# A nanobody against an ASCH domain protein

The binder covers a mixed surface on an ASCH domain-containing protein from Fumia xinanensis: a strand and its adjoining loop, a cluster of basic side chains, an exposed loop and a helical stretch.

Target: MKTIEMHLLPAPFEQIKSGKKQIEIRLYDEKRRKICVGDTIVFSKLPHKTEQLTTVVTDLSCFPTFRMLLEAFPAEQFGFENVTMEEMLEEIYEIYPCERERQWGVLSIHLKCE

Starting nanobody: DVQLVESGGGLVNPGGSLRLSCAASGRISDKYAYGWFRQAPGKEREFVVAINSNGNTYDAVSLEGRFTISRDNAKNTVYLQINSLRPEDTAVYYCASAEDDDDGHYYNRLYYEYWGQGTLVTVSS

Predicted complex (target, then binder):
């Protein structure tokens, strides 16, 4: 078991803190490939990193695309409400260009707040 | 704290080129990521290009590679080279920075903690 430091934009930070969101989505890059089930992730709220949230990784799943990841779990677990698949993808692609998705693939990180 | 000061803005003809500079000072290190954003009148601030602490660059695809970022850690300065300027490139250009911990949010303006005042680039029509 190890402790990993990561960051969240304000909205997903508050959604995980409140329990509304249980799955965080990331590129499956070199840092994310080191995450294991049972690890602790401490999230700092961007941009100032003055608030933190401690979570435990309960499950991990890899996918080639964000579309496949979003299809695998209920939308509310990502913190999306009353949105279409295309609206979710548009929001995600504002953060991660398709080129990086092709390069790395994507990861679902299932979290429990501590 | 980090302070960012952009310079090099001005009036240019279409098809021209311009190099903007962003001088960083304060509590800085080679572990910072830097980004360039721009805001045209009446529009939202949009991502242009970024460079992370490892030197990897990230581009807005819609800008067709006309914007190149580079950094000089010895001078604590980041540059934006703008080529083939078009009237729609008219905007205030902002430099931004954040401590880089390999987290991948370089495209999003909320990733960046520190911002410069901006420098105006005007491309005549």
């Amino acid at each position: 078991m190890k402790t990993i430091e990561m960051h969240l934009l304000p909205a997903p930070f508050e959604q995980i803190k409140s329990g509304k969101k249980q799955i965080e989505i990331r590129l499956y890059d070199e840092k994310r490939r080191k995450i294991c089930v049972g690890d602790t992730i401490v999230f700092s709220k961007l941009p100032h990193k003055t608030e933190q949230l401690t979570t435990v990784v309960t499950d991990l799943s890899c996918f080639p695309t964000f579309r496949m990841l979003l299809e695998a779990f209920p939308a509310e677990q990502f913190g999306f409400e009353n949105v279409t698949m295309e609206e979710m993808l548009e929001e995600i692609y504002e953060i991660y260009p398709c080129e990086r998705e092709r390069q790395w693939g994507v990861l679902s990180i299932h979290l429990k707040c501590e | 704290d980090v302070q960012l000061v952009e310079s090099g803005g001005g009036l240019v003809n279409p098809g021209g080129s311009l190099r903007l500079s962003c001088a960083a000072s304060g509590r800085i290190s080679d572990k910072y990521a830097y980004g360039w954003f721009r805001q045209a009148p009446g529009k939202e601030r949009e991502f242009v290009v970024a460079i992370n602490s490892n030197g990897n660059t990230y581009d807005a695809v819609s800008l067709e590679g006309r914007f190149t970022i580079s950094r000089d850690n010895a001078k604590n300065t980041v540059y934006l080279q703008i080529n083939s300027l078009r009237p729609e490139d008219t905007a205030v250009y902002y430099c931004a920075s954040a401590e880089d911990d390999d987290d991948g949010h370089y495209y999003n303006r909320l990733y960046y903690e520190y911002w410069g005042q901006g420098t105006l680039v005007t491309v005549s029509s």

Binding changes and structures alike come from a computational model of the interface, and none is measured. Numbering runs sequentially along each chain, without an antibody scheme. Every substitution is made in the binder, on the incumbent, meaning the best design so far.

At the start, the binder's CDR3 loop meets target H7, L9, L46 and the basic R26, K31 and R32, while CDR2 reaches target R100.

## Round 1

Q: With G to K at position 104 and H to Y at position 105, how does the variant rank?

A: Far above the start in predicted binding, making it the incumbent. Both old CDR3 residues only grazed the target. In a shifted pose, K104 forms a salt bridge with target E24 and hydrogen-bonds to the I25 backbone, despite nearby positive R26. Y105 rests against target H7, L8, L9 and L46. Either substitution could drive the gain.

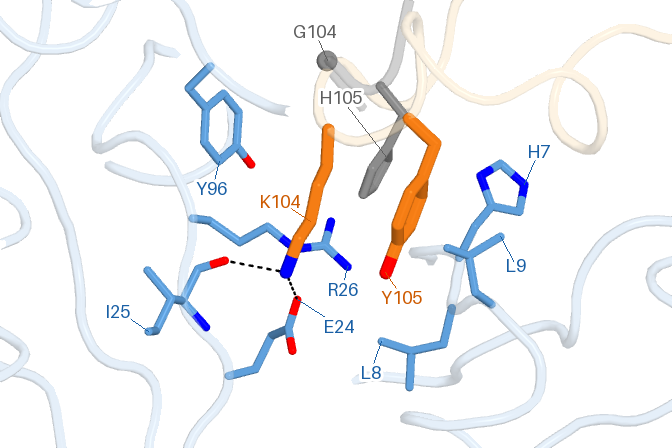
Positions 104 (G to K) and 105 (H to Y) near target H7, L9 and E24, with old side chains gray, new ones orange and target residues blue. Throughout, dashed lines are the polar contacts of just the one model drawn; the discussion ignores those that don't recur across predictions.

## Round 2

Q: What do D to E at position 102 and K to Y at position 104 do to the interaction?

A: They loosen it in the model, so the incumbent stays. Binder 102 trades its salt bridge with target R26 for a backbone hydrogen bond to R32. Y104 reaches target L27 and D29 but cannot replace the charge pairing with E24.

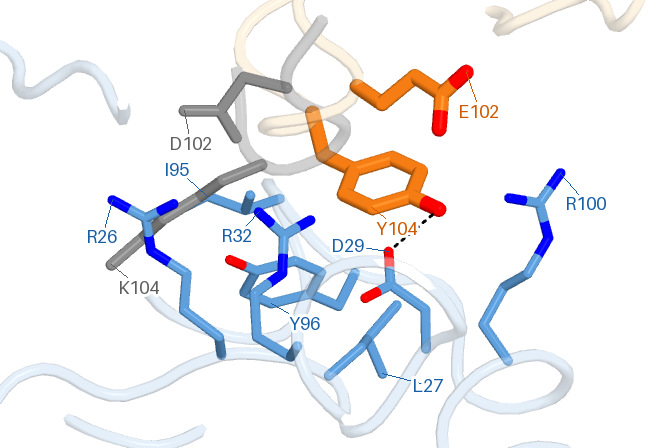
Positions 102 (D to E) and 104 (K to Y) near target R26, D29 and R32.

## Round 3

Q: Is N to F at position 108 better, worse or equivalent?

A: Far worse by prediction, and it is dropped. The ring leans on target L9, which the asparagine only brushed, but CDR2 loses contacts with target P97 and R100. The added bulk may tilt the binder.

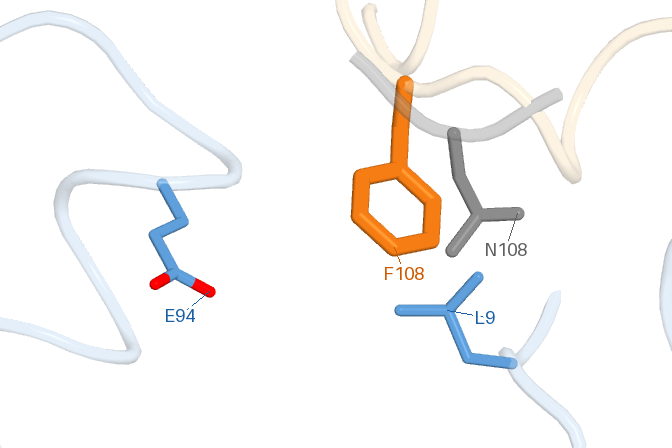
Position 108 (N to F) near target L9 and E94.

## Round 4

Q: Does binding improve with K to Q at position 104 and Y to N at position 111?

A: No, predicted binding falls steeply, and neither is kept. Neutral Q104 hydrogen-bonds to target L27 and D29 but lacks the E24 salt bridge. Binder 111, already marginal, loses steady contact, and the pose shifts.

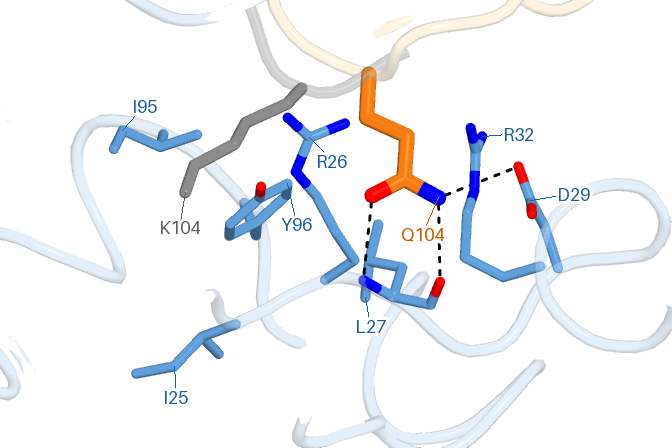
Position 104 (K to Q) near target R26, L27 and D29.

## Round 5

Q: Where do D to G at position 102 and Y to F at position 105 place the design?

A: Far below the incumbent in predicted binding, and it is discarded. Glycine removes the acid that paired with target R26, and phenylalanine removes a hydroxyl. The model cannot place this binder reliably, so the cause is uncertain.

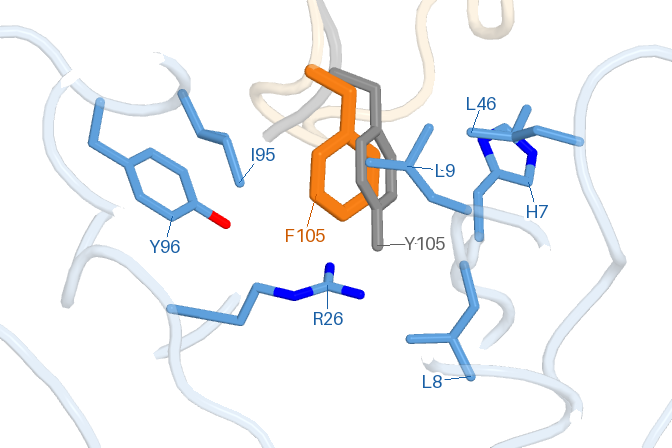
Position 105 (Y to F) near target H7, L9 and L46.

## Round 6

Q: How do D to G at position 102 and K to D at position 104 affect the interaction?

A: The modelled interaction loosens greatly, so both are dropped. The salt bridges to target R26 and E24 disappear, and D104 sits beside target D29, where like charges probably repel.

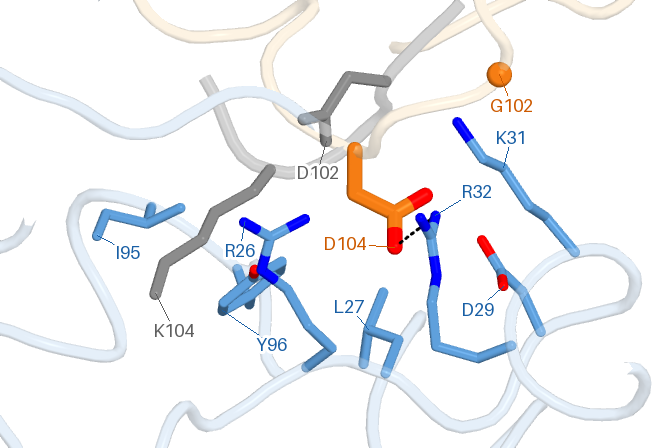
Positions 102 (D to G) and 104 (K to D) near target R26, D29 and R32.

## Round 7

Q: Do N to L at position 56 and N to E at position 108 make a better, worse or equivalent binder?

A: A far worse predicted binder, leaving the incumbent in place. In CDR2, leucine touches target W104 but cannot keep the asparagine's hydrogen bond to R100. E108 brings a charge against nonpolar target L9, probably a poor match.

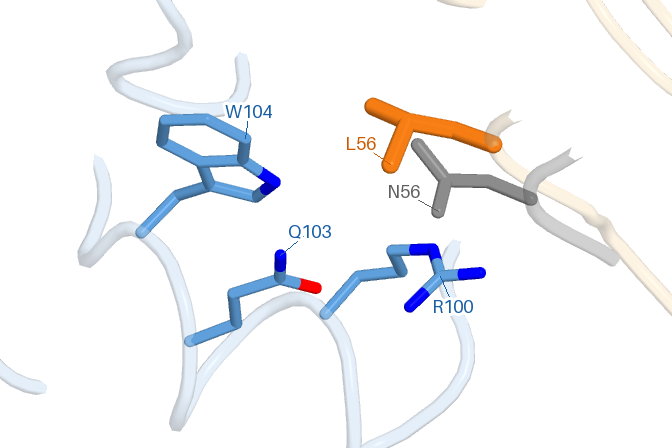
Position 56 (N to L) near target R100 and W104.

## Round 8

Q: Is binding improved by N to R at position 56 and D to G at position 103?

A: No, computed binding declines sharply, and neither is kept. No dependable pose emerges. Plausibly, arginine is unwelcome beside target R100, while glycine forfeits the salt bridge to target R32.

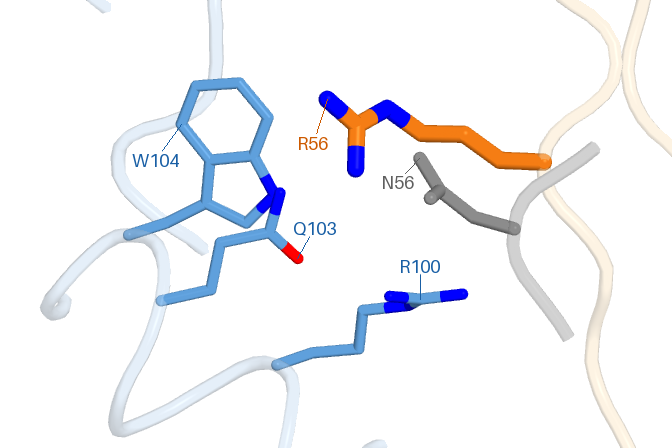
Position 56 (N to R) near target R100, Q103 and W104.

## Round 9

Q: How does N to D at position 56 rank against the incumbent?

A: Above it in predicted binding, and it takes over. The asparagine hydrogen-bonded to target R100, whereas the aspartate lies against R100 and hydrogen-bonds to target Q103. A negative charge near arginine may help, although no salt bridge appears.

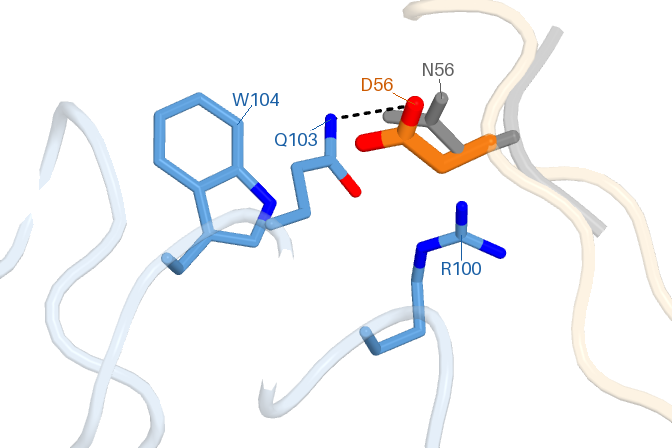
Position 56 (N to D) near target R100 and Q103.

## Round 10

Q: What happens to the interaction with Y to R at position 107 and L to E at position 110?

A: It is predicted to loosen, so both are dropped. Binder 107 leaves target I95 and hydrogen-bonds to the Y93 and E94 backbone. E110 keeps the leucine's neighbors, target L9 and P47, but a charge probably suits these nonpolar residues less well.

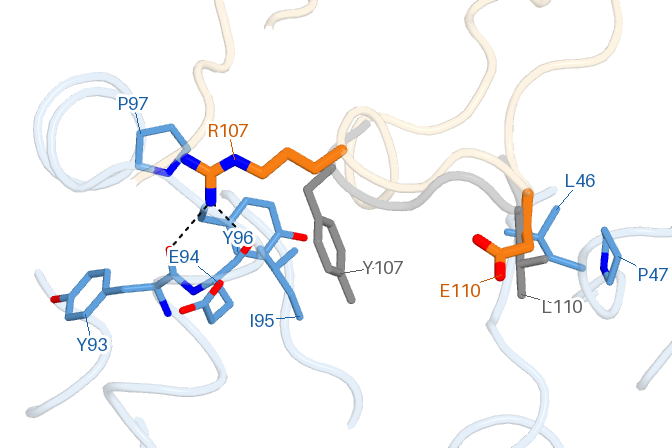
Positions 107 (Y to R) and 110 (L to E) near target P47, Y93 and E94.

## Round 11

Q: Are D to E at position 56 and K to Y at position 104 better, worse or equivalent?

A: Far worse in the model, and the incumbent stands. E56 gains a salt bridge with target R100, but Y104 loses the one with E24. The pose shifts, and binder T57 and Y58 lose contacts with the target's helical stretch.

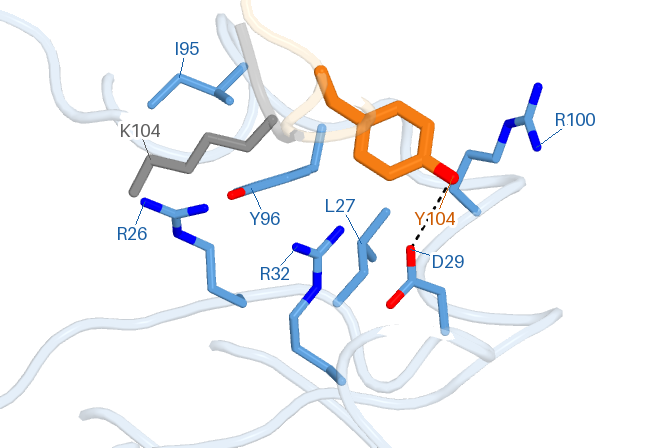
Position 104 (K to Y) near target L27 and Y96.

## Round 12

Q: Has binding improved with D to I at position 56 and Y to K at position 107?

A: No, expected binding is much weaker, and both are discarded. Isoleucine cannot hydrogen-bond to target Q103 and only skims R100. K107 gives up target I95 for a faint touch on E94.

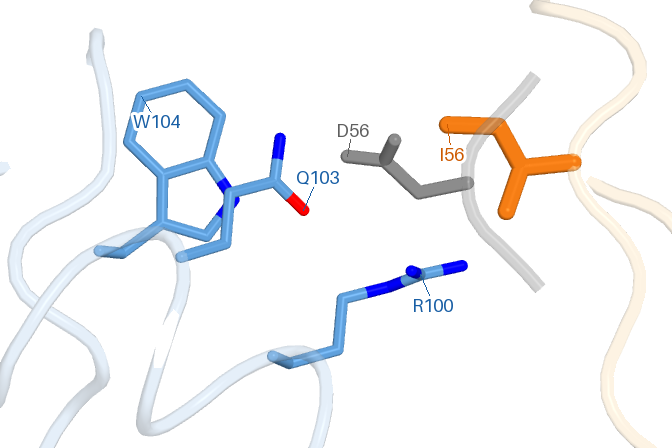
Position 56 (D to I) near target R100 and Q103.

## Round 13

Q: With D56 now in the binder, where does N to F at position 108 rank?

A: Far below the incumbent in predicted binding, so asparagine stays. Both side chains contact target L9, but hydrogen bonds to target Q103 and I25 vanish elsewhere. As in round 3, the ring seems to disturb distant contacts.

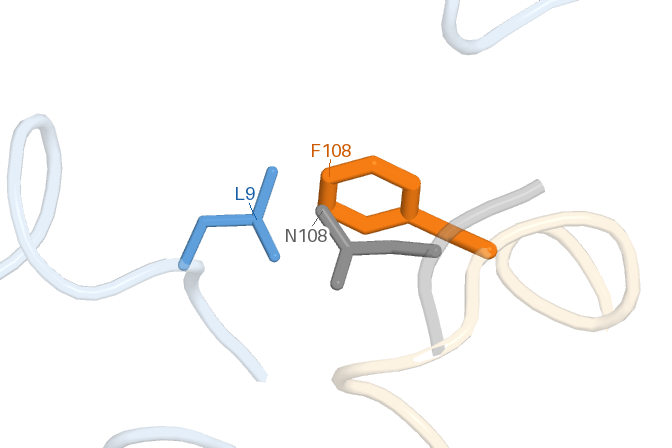
Position 108 (N to F) beside target L9.

## Round 14

Q: What do Y to Q at position 105 and Y to I at position 107 do to the interaction?

A: They tighten it in the model, giving a new incumbent. Binder 105 leaves target L9 and L46, hydrogen-bonds to the H7 backbone and meets I95 and Y96. I107 extends its contact from target I95 to E94 and P97. The pose shifts, so binder D103 gains target M6 and K31, while D56 loses R100 and Q103. Smaller side chains may let CDR3 settle better, though their contributions cannot be separated.

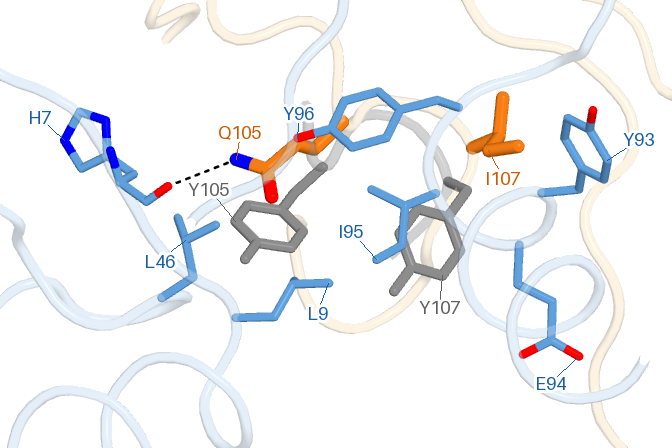
Positions 105 (Y to Q) and 107 (Y to I) near target H7, E94, I95 and Y96.

## Round 15

Q: Do D to Y at position 103 and L to V at position 110 give a better, worse or equivalent binder?

A: A far worse one by prediction, and it is set aside. D103 formed salt bridges with target R26, K31 and R32, which tyrosine cannot do. Valine shortens the side chain that touched target P10. The pose is too uncertain to show new contacts.

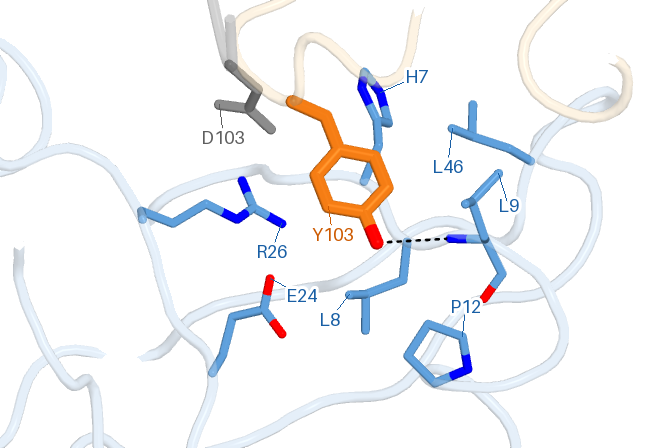
Position 103 (D to Y) near target H7 and R26.

## Round 16

Q: Does binding improve with D to N at position 103 and Y to L at position 111?

A: No, computed binding drops heavily, and neither is kept. Asparagine retains the aspartate's shape without its charge, and leucine replaces the ring that met target L46. Lost charge is a likely cause, but the model finds no trustworthy placement.

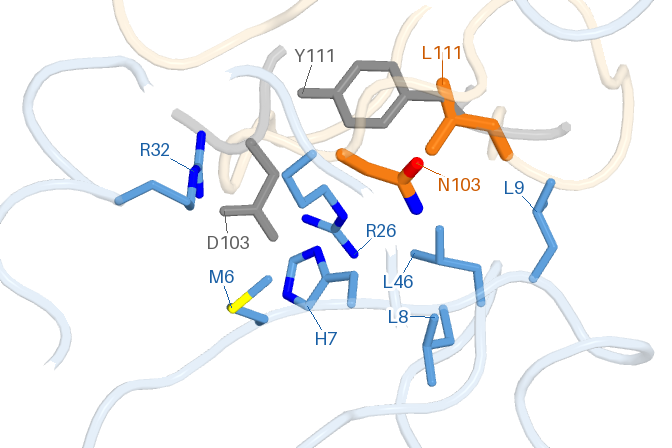
Positions 103 (D to N) and 111 (Y to L) near target R26, R32 and L46.

## Round 17

Q: How does the variant with D to I at position 103 and I to V at position 107 rank?

A: Far below the incumbent in predicted binding, and it is dropped. I103 leaves the basic cluster for target L46, and V107 only grazes target E94. Binder D102 picks up salt bridges to target R26 and R32, apparently without making up the loss.

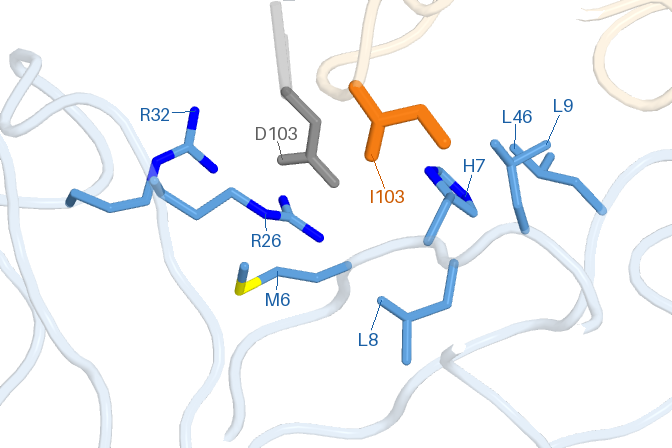
Position 103 (D to I) near target R26, R32 and L46.

## The resulting design

The best design comes from round 14 and carries D56, K104, Q105 and I107. Its modelled interface is confident, and it is predicted to bind far better than the start.

Final nanobody: DVQLVESGGGLVNPGGSLRLSCAASGRISDKYAYGWFRQAPGKEREFVVAINSNGDTYDAVSLEGRFTISRDNAKNTVYLQINSLRPEDTAVYYCASAEDDDDKQYINRLYYEYWGQGTLVTVSS

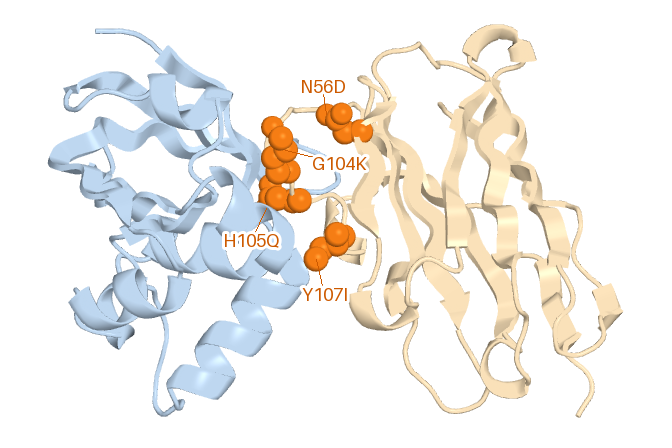
The final complex, with the target pale blue, the binder pale orange and side chains that differ from the start as orange spheres.

## What this target wants

The predictions favor an acidic CDR3 segment at binder positions 101 to 103, with D103 facing target R26, K31 and R32. They favor lysine at 104, which pairs with target E24 in earlier poses and D29 in the final one. Every variant replacing D102, D103 or K104 fares worse, though each carries a second substitution.

Nearby, the model prefers glutamine at 105 to bond with the target's H7 backbone, together with isoleucine at 107 against I95 and P97. Binder L110 and Y111 supply nonpolar contact with target P10 and L46. In CDR2, T57 and Y58 hold target R100, and aspartate is favored at 56, although its direct contacts do not persist.

The clearest thing to avoid is phenylalanine at 108. Less certainly, the predictions disfavor nonpolar or positive side chains at 56 and charged ones at 107, 108 and 110.